Minibinder edits against a Planctomycetaceae protein

The target was a carboxypeptidase regulatory-like domain-containing protein from a Planctomycetaceae bacterium.

Target sequence: MSSCSGGGPQPPTDKEVVPVTGKVTLDGEPATSVVVKFYPKSSINDPDPNSFQGGVDEQGNLFAGTYANNDGLAPGEYMVTFEKYDTSNIIIGQKPADLLKQKYWDPTKSEFSVNVQSGQASADMGTIELTSPE

Starting binder sequence: GEEVASKIFPATYEGEKSSIRIVVEKESENNYWIYVYLGDDEDNELAKLLYEDNMEFRAESESQLKHNAINKAIEGAMENPIQ

All structures and binding changes described here were computed, and none was measured.

Trial 1. M55Q, R58H and Q64Y left predicted affinity about level with the starting design. On the binder's fourth strand, Gln55 hydrogen-bonded to target Asn69, which methionine had only rested against. In the following loop, His58 moved its backbone hydrogen bond from target Asn70 to Asn69. On the helix, Tyr64 still lay against target Asp57 and Phe63 but lost the bond to Asp57. Gains and losses may have cancelled, and the start remained the running best.

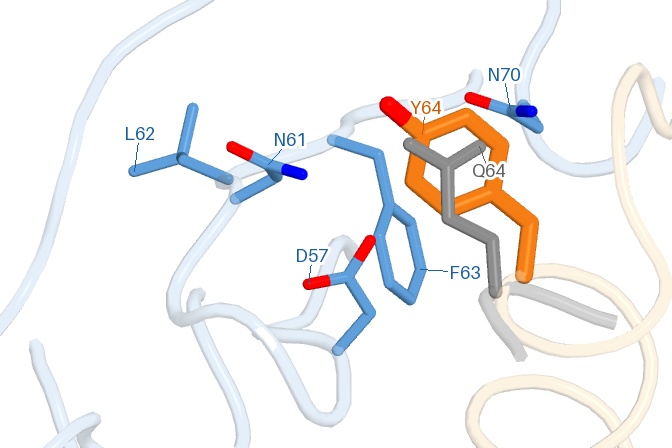
Q64Y near target Asp57 and Phe63, with the old side chain gray, the new one orange and target residues blue. Only one of the repeated predictions is pictured each time, with dashes for its possible hydrogen bonds; the text goes by what most predictions agree on, which may be fewer bonds.

Trial 2. With L50T, F57L and S63H, the modelled interface deteriorated. The variant could not be placed reliably, so its contacts were unknown. Binder Leu50 had met target Ile92, Phe57 had covered Asn69 and Asn70, and Ser63 had touched Glu58. Shrinking two hydrophobic side chains may have cost useful packing.

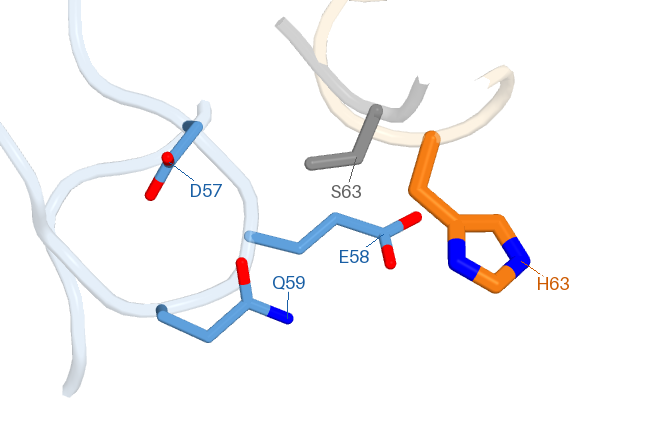
S63H, laid onto the earlier design's pose, near target Asp57, Glu58 and Gln59.

Trial 3. A11I, R58M and I74S were computed to be strongly unfavorable, and the binder's position became uncertain. Ala11 on its first strand and Ile74 on its helix had both contacted target Ile90, while Arg58 had lain against Asp71. Crowding Ile90 from one side and withdrawing nonpolar cover from the other could explain the loss, as could removing a positive charge beside an aspartate.

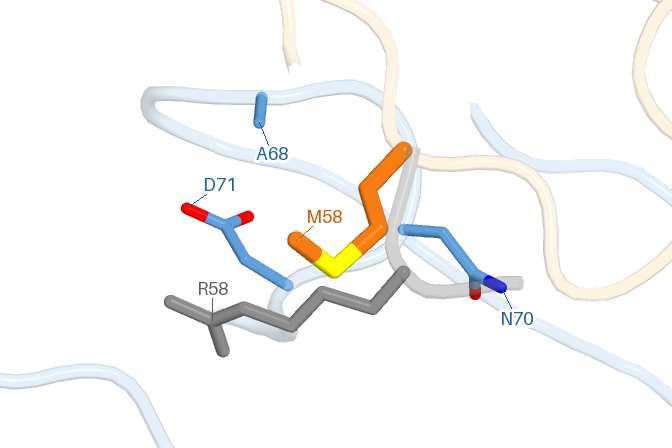
R58M beside target Ala68, Asn70 and Asp71.

Trial 4. Predicted affinity hardly moved with R58K, H67T and K72R. Binder Lys58 kept the positive charge, but touched target Ala68 and paired its backbone with Asn69 instead of bonding to Asn70. On the helix, Thr67 met target Phe63 where histidine had met Thr32, and Arg72 only grazed Gln53 and Asn69, as lysine had. The edits were not kept.

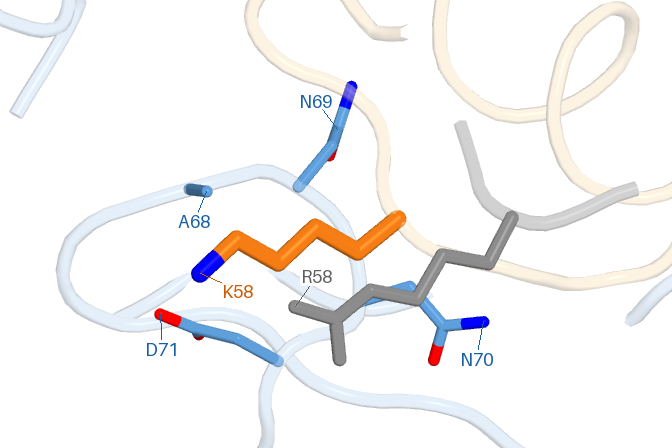
R58K among target Ala68, Asn69, Asn70 and Asp71.

Trial 5. S61L, Q64T and E75M were predicted to destabilize the complex, and no dependable placement emerged. Binder Ser61, in a loop, had made no lasting contact. Gln64 had hydrogen-bonded to target Asp57, and Glu75, on the helix, had formed a salt bridge with Lys37 and a hydrogen bond with Tyr85. Threonine may have been too short to reach Asp57, and methionine cannot form a salt bridge, but neither could be singled out.

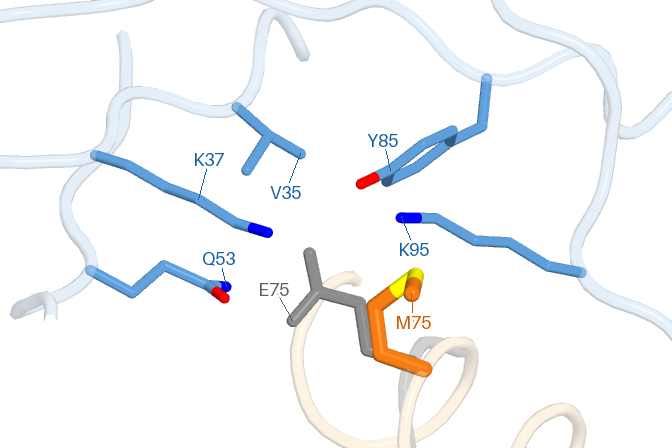
E75M near target Val35, Lys37 and Tyr85.

Trial 6. R58K and N68M were computed to be roughly neutral. This time binder Lys58 preserved the backbone bond to target Asn70. On the helix, Met68 kept asparagine's contacts with target Phe63 and Asn69 and also reached Gly54. The site appeared to have room for a longer side chain, but the starting design stayed the running best.

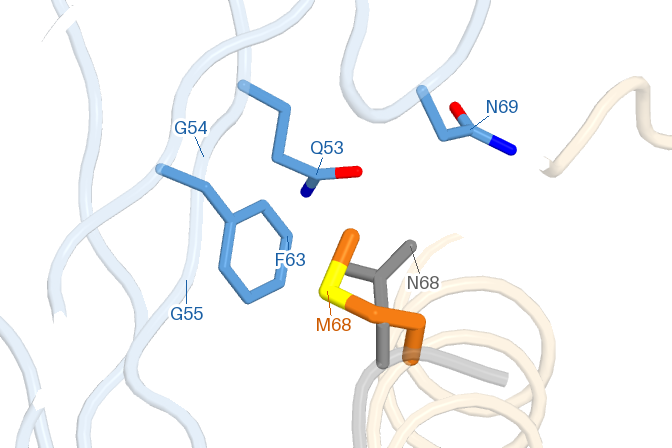
N68M beside target Gly54, Phe63 and Asn69.

Trial 7. Predicted affinity was lower with F9Y and N71K. Binder Tyr9, on the first strand, met target Thr87 and Ile90 as phenylalanine had, and helical Lys71 still touched Val35. However, binder Glu75 lost its salt bridge to target Lys37. A new positive charge one helical turn away may have disturbed that pair, though the edited residues' own contacts did not explain the decline.

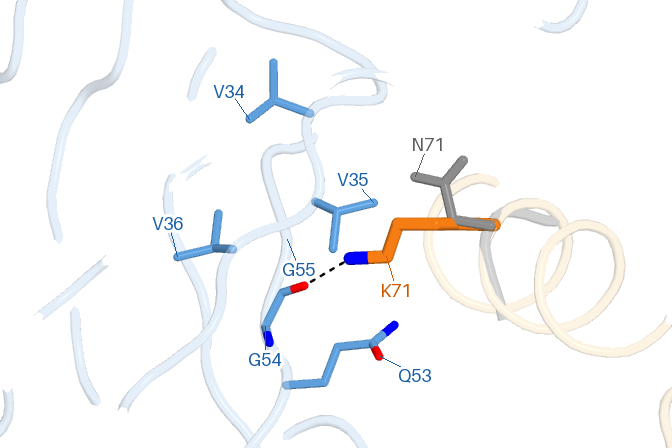
N71K near target Val35, Gln53 and Gly54.

Trial 8. The modelled interface deteriorated under A11V, S61N and E79K, with the binder's location left in doubt. Binder Ser61 had been largely clear of the target, and Glu79, on the helix, had brushed target Lys95, so its replacement could have brought like charges together. Ala11 had sat against target Ile90. Both branched replacements there belonged to unfavorable variants, hinting at limited room.

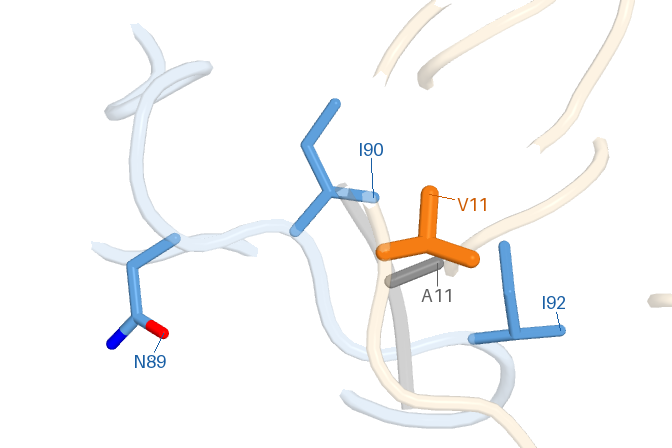
A11V next to target Asn89, Ile90 and Ile92.

Trial 9. F9M and I20V were computed to be unfavorable. Binder Met9 retained the contacts with target Thr87 and Ile90, but the shorter Val20, on the second strand, reached Ile92 and no longer Ile90. Binder Pro10 and Thr12 also lost hydrogen bonds to target Ile90 and Asn89, respectively. Thinner hydrophobic packing probably loosened the hold on this loop, despite new contacts from the helix.

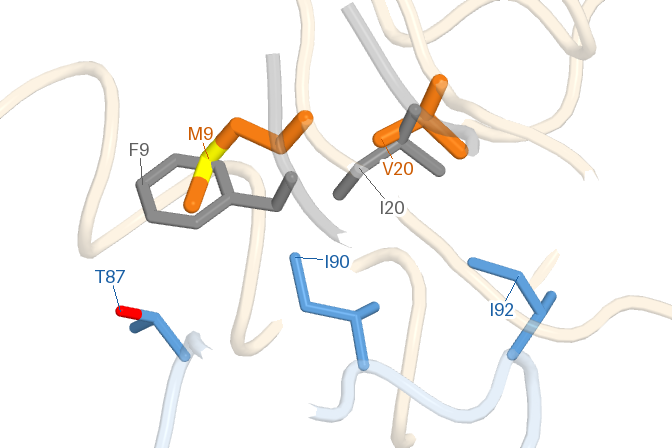
F9M and I20V with target Thr87, Ile90 and Ile92.

Trial 10. M55E, F57I and E75W gave lower predicted affinity. Binder Glu55 lost methionine's contact with target Asn69, and Ile57 only skimmed that residue, whereas phenylalanine had covered both Asn69 and Asn70. Trp75 lay against target Val35 and Tyr85 but gave up glutamate's polar bonds. Its added surface apparently did not make up for the combined losses.

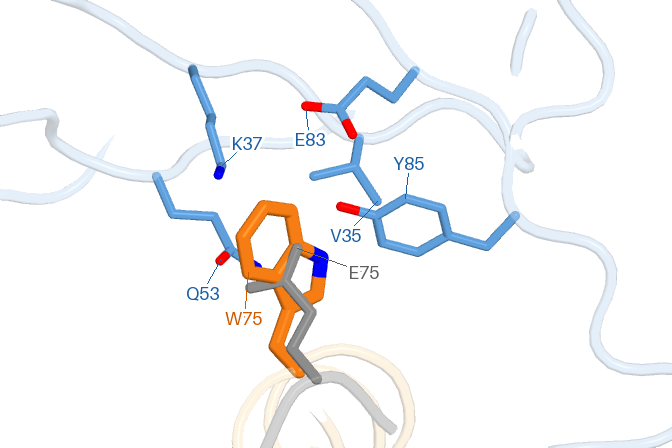
E75W among target Val35, Lys37 and Tyr85.

Trial 11. F57S and A77V made little difference to the modelled interface. The small binder Ser57 made only faint contact with target Ala68 and Asn69, and neighboring Arg58 lost its bond to Asn70. Late in the helix, Val77 turned alanine's marginal contacts into packing with target Ile92 and a backbone bond with Gly93. One site may have compensated for the other, and neither edit was carried forward.

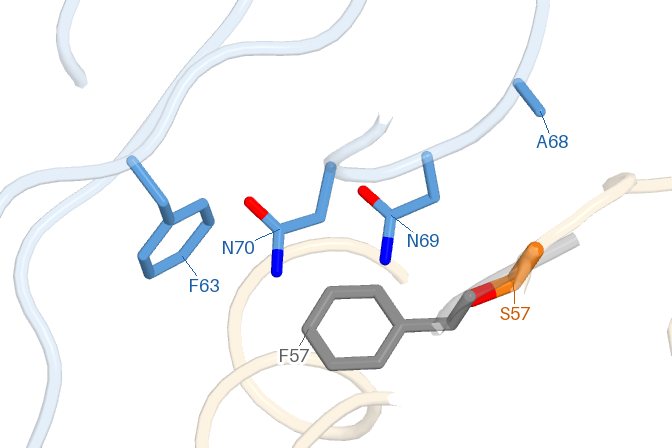
F57S near target Phe63, Ala68, Asn69 and Asn70.

Trial 12. E56D, R58M and K72A were predicted to destabilize the complex. Binder Glu56, on the fourth strand, had touched target Ala68 and paired its backbone with Asn69, but Asp56 held neither firmly. Met58 and Ala72 had no persistent contacts, and Glu75 lost its salt bridge to target Lys37. Aspartate's poor fit to strands and the missing charge near target Asp71 may both have weakened the grip on this loop.

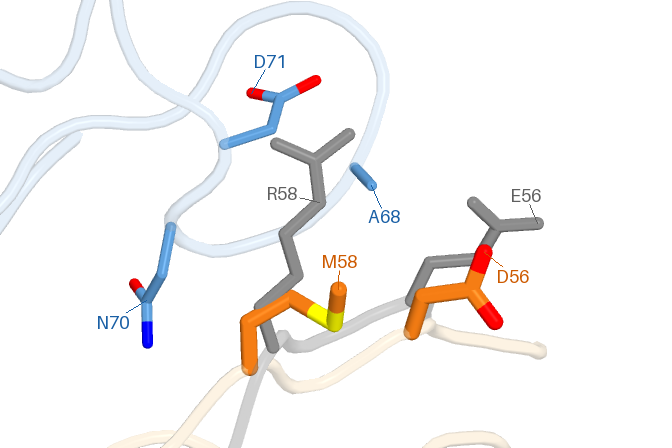
E56D and R58M near target Ala68, Asn70 and Asp71.

Trial 13. With E56K and F57S, the modelled interface improved. Binder Lys56 kept the Ala68 contact and the backbone pairing with target Asn69, while Ser57 now hydrogen-bonded to Asn69. Binder Ser61 and Leu65 also engaged Asn69, and Asn68 gained a bond to target Gln53, although Arg58 let go of Asn70. Since F57S had brought no net gain in trial 11, lysine may have helped, perhaps by complementing a loop that carries Asp71. The variant became the running best, with both edits carried forward.

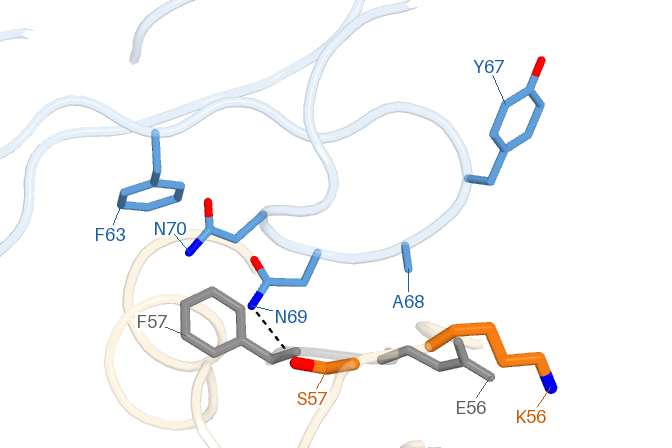
E56K and F57S with target Tyr67, Ala68, Asn69 and Asn70.

Trial 14. Predicted affinity was much lower after Y13E, K72Y and I82S, and the variant had no trustworthy placement. Binder Tyr13, on the first strand, had rested against target Ile92, whereas Lys72 had scarcely reached Gln53 and Ile82, in the tail, had no lasting contact. Putting a charge in place of an aromatic ring beside Ile92 was a plausible cause, though it was not isolated.

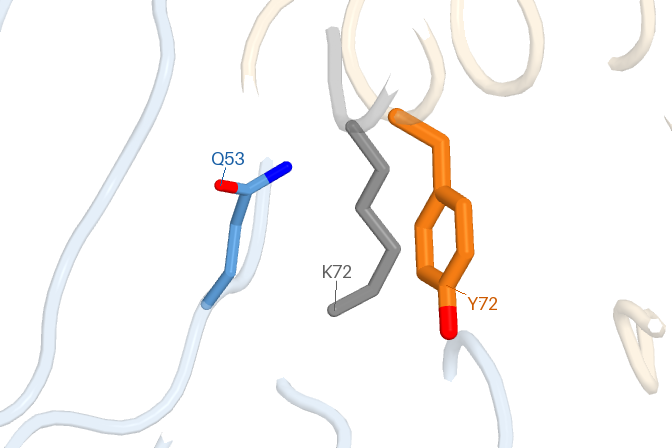
K72Y beside target Gln53.

Trial 15. S57F, N68Q and E75M were predicted to stabilize the complex greatly. The binder shifted, and its restored Phe57 traded serine's hydrogen bond for packing against target Phe63 and Asn70. Gln68 also met Phe63, giving up asparagine's bonds to Gln53 and Asn69. Met75 exchanged the Lys37 salt bridge and Tyr85 hydrogen bond for nonpolar contact with Tyr85 and Pro96. The backbones of binder Lys56 and Arg58 gained bonds to target Asn69 and Asn70, while Pro10 and Thr12 lost bonds to Ile90 and Asn89. Better hydrophobic packing may have outweighed the polar losses, but E75M had also appeared in unfavorable trial 5, so any benefit probably depended on context. This variant became the running best.

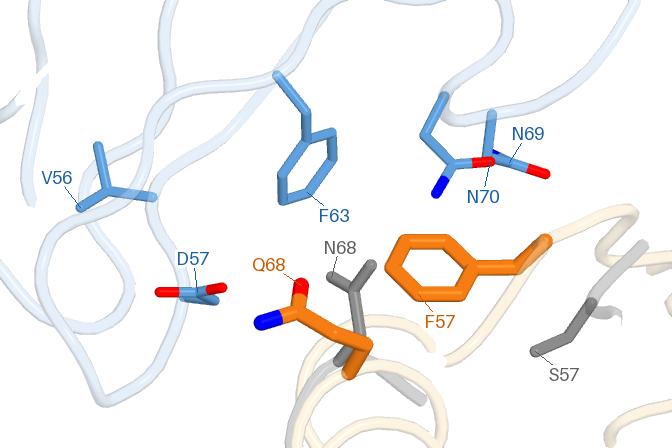
N68Q and S57F near target Phe63, Asn69 and Asn70, with the old binder laid onto the new pose.

Trial 16. F9Q, F57D and A77E were computed to be highly unfavorable. Binder Gln9 still touched target Ile90, but with a polar side chain. Asp57 hydrogen-bonded to target Asn69 and abandoned Phe63, while Glu77 lost alanine's backbone bond with Gly93. Binder Lys56, Arg58 and Met78 lost backbone bonds too. Polar and charged groups at these nonpolar contacts seemed to loosen the hold on both target loops.

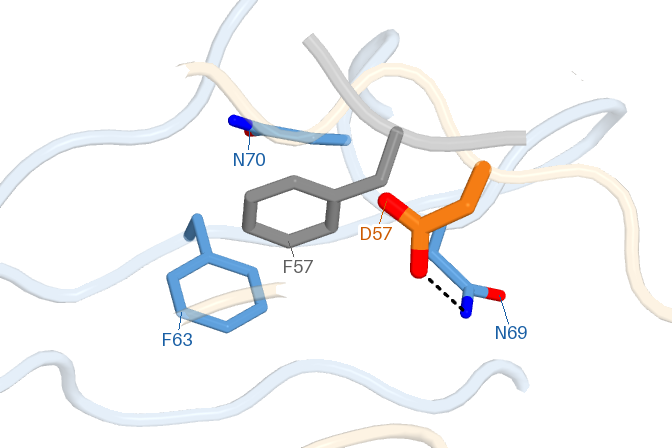
F57D with target Phe63, Asn69 and Asn70.

Trial 17. The modelled interface deteriorated sharply with F57M, R58H and K72R. Binder Met57 lay against target Asn69 instead of Phe63 and Asn70. His58 and Arg72 each gained a hydrogen bond to Asn69, but binder Lys56 lost one, and Gln64 lost its bond to target Asp57. R58H and K72R had each appeared in neutral variants, which cast suspicion on the missing aromatic ring, although those trials used a different background.

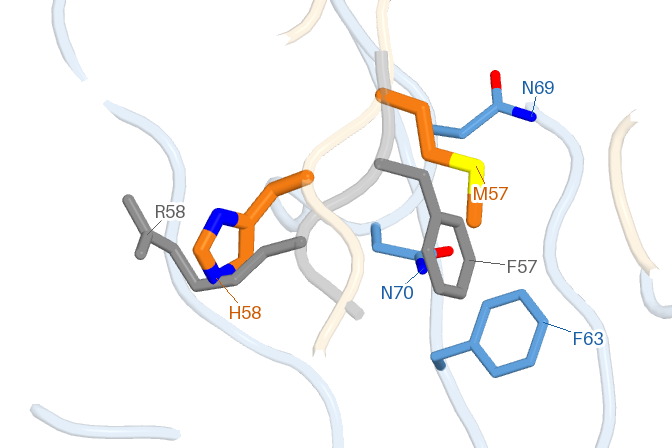
F57M and R58H beside target Phe63, Asn69 and Asn70.

The best design overall came from trial 15. It differed from the start by E56K, N68Q and E75M, with a confidently modelled interface and much higher predicted affinity.

Final binder sequence: GEEVASKIFPATYEGEKSSIRIVVEKESENNYWIYVYLGDDEDNELAKLLYEDNMKFRAESESQLKHQAINKAIMGAMENPIQ

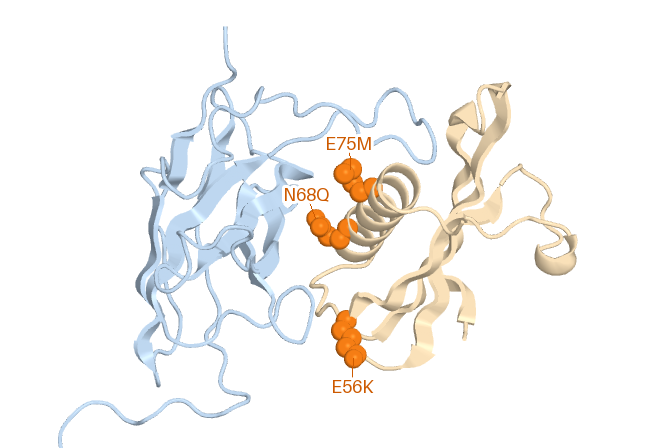
The whole final complex, with the target pale blue, the binder pale orange and side chains that differ from the start as orange spheres.

The predictions favored a hydrophobic cradle for target Ile90 and Ile92, built from binder Phe9, a small Ala11, Tyr13, Ile20, Leu50, Ile74 and Met78. Backbone bonds from Thr12, Ala77 and Met78 secured the same loop, and Met75 suited nearby target Tyr85 and Pro96 in the final pose.

At target Phe63 and the Ala68 to Asn70 loop, the predictions favored Lys56, an aromatic Phe57, Arg58 and Gln68, with the backbone at 56 and 58 available for hydrogen bonding. Serine could serve at 57 in the earlier pose. Along the helix, polar Ser63, Gln64, His67 and Asn71 supplied bonds to target Glu58, Asp57 and Ser33.

The predictions disfavored variants that shrank or added polarity to the cradle, placed branched side chains at 11, or put aspartate at 56 or 57 or methionine at 58. Extra hydrogen bonds to target Asn69 did not ensure a gain, and the Lys37 salt bridge was dispensable in the final pose. Because every trial combined edits, these preferences for single positions remained inferences.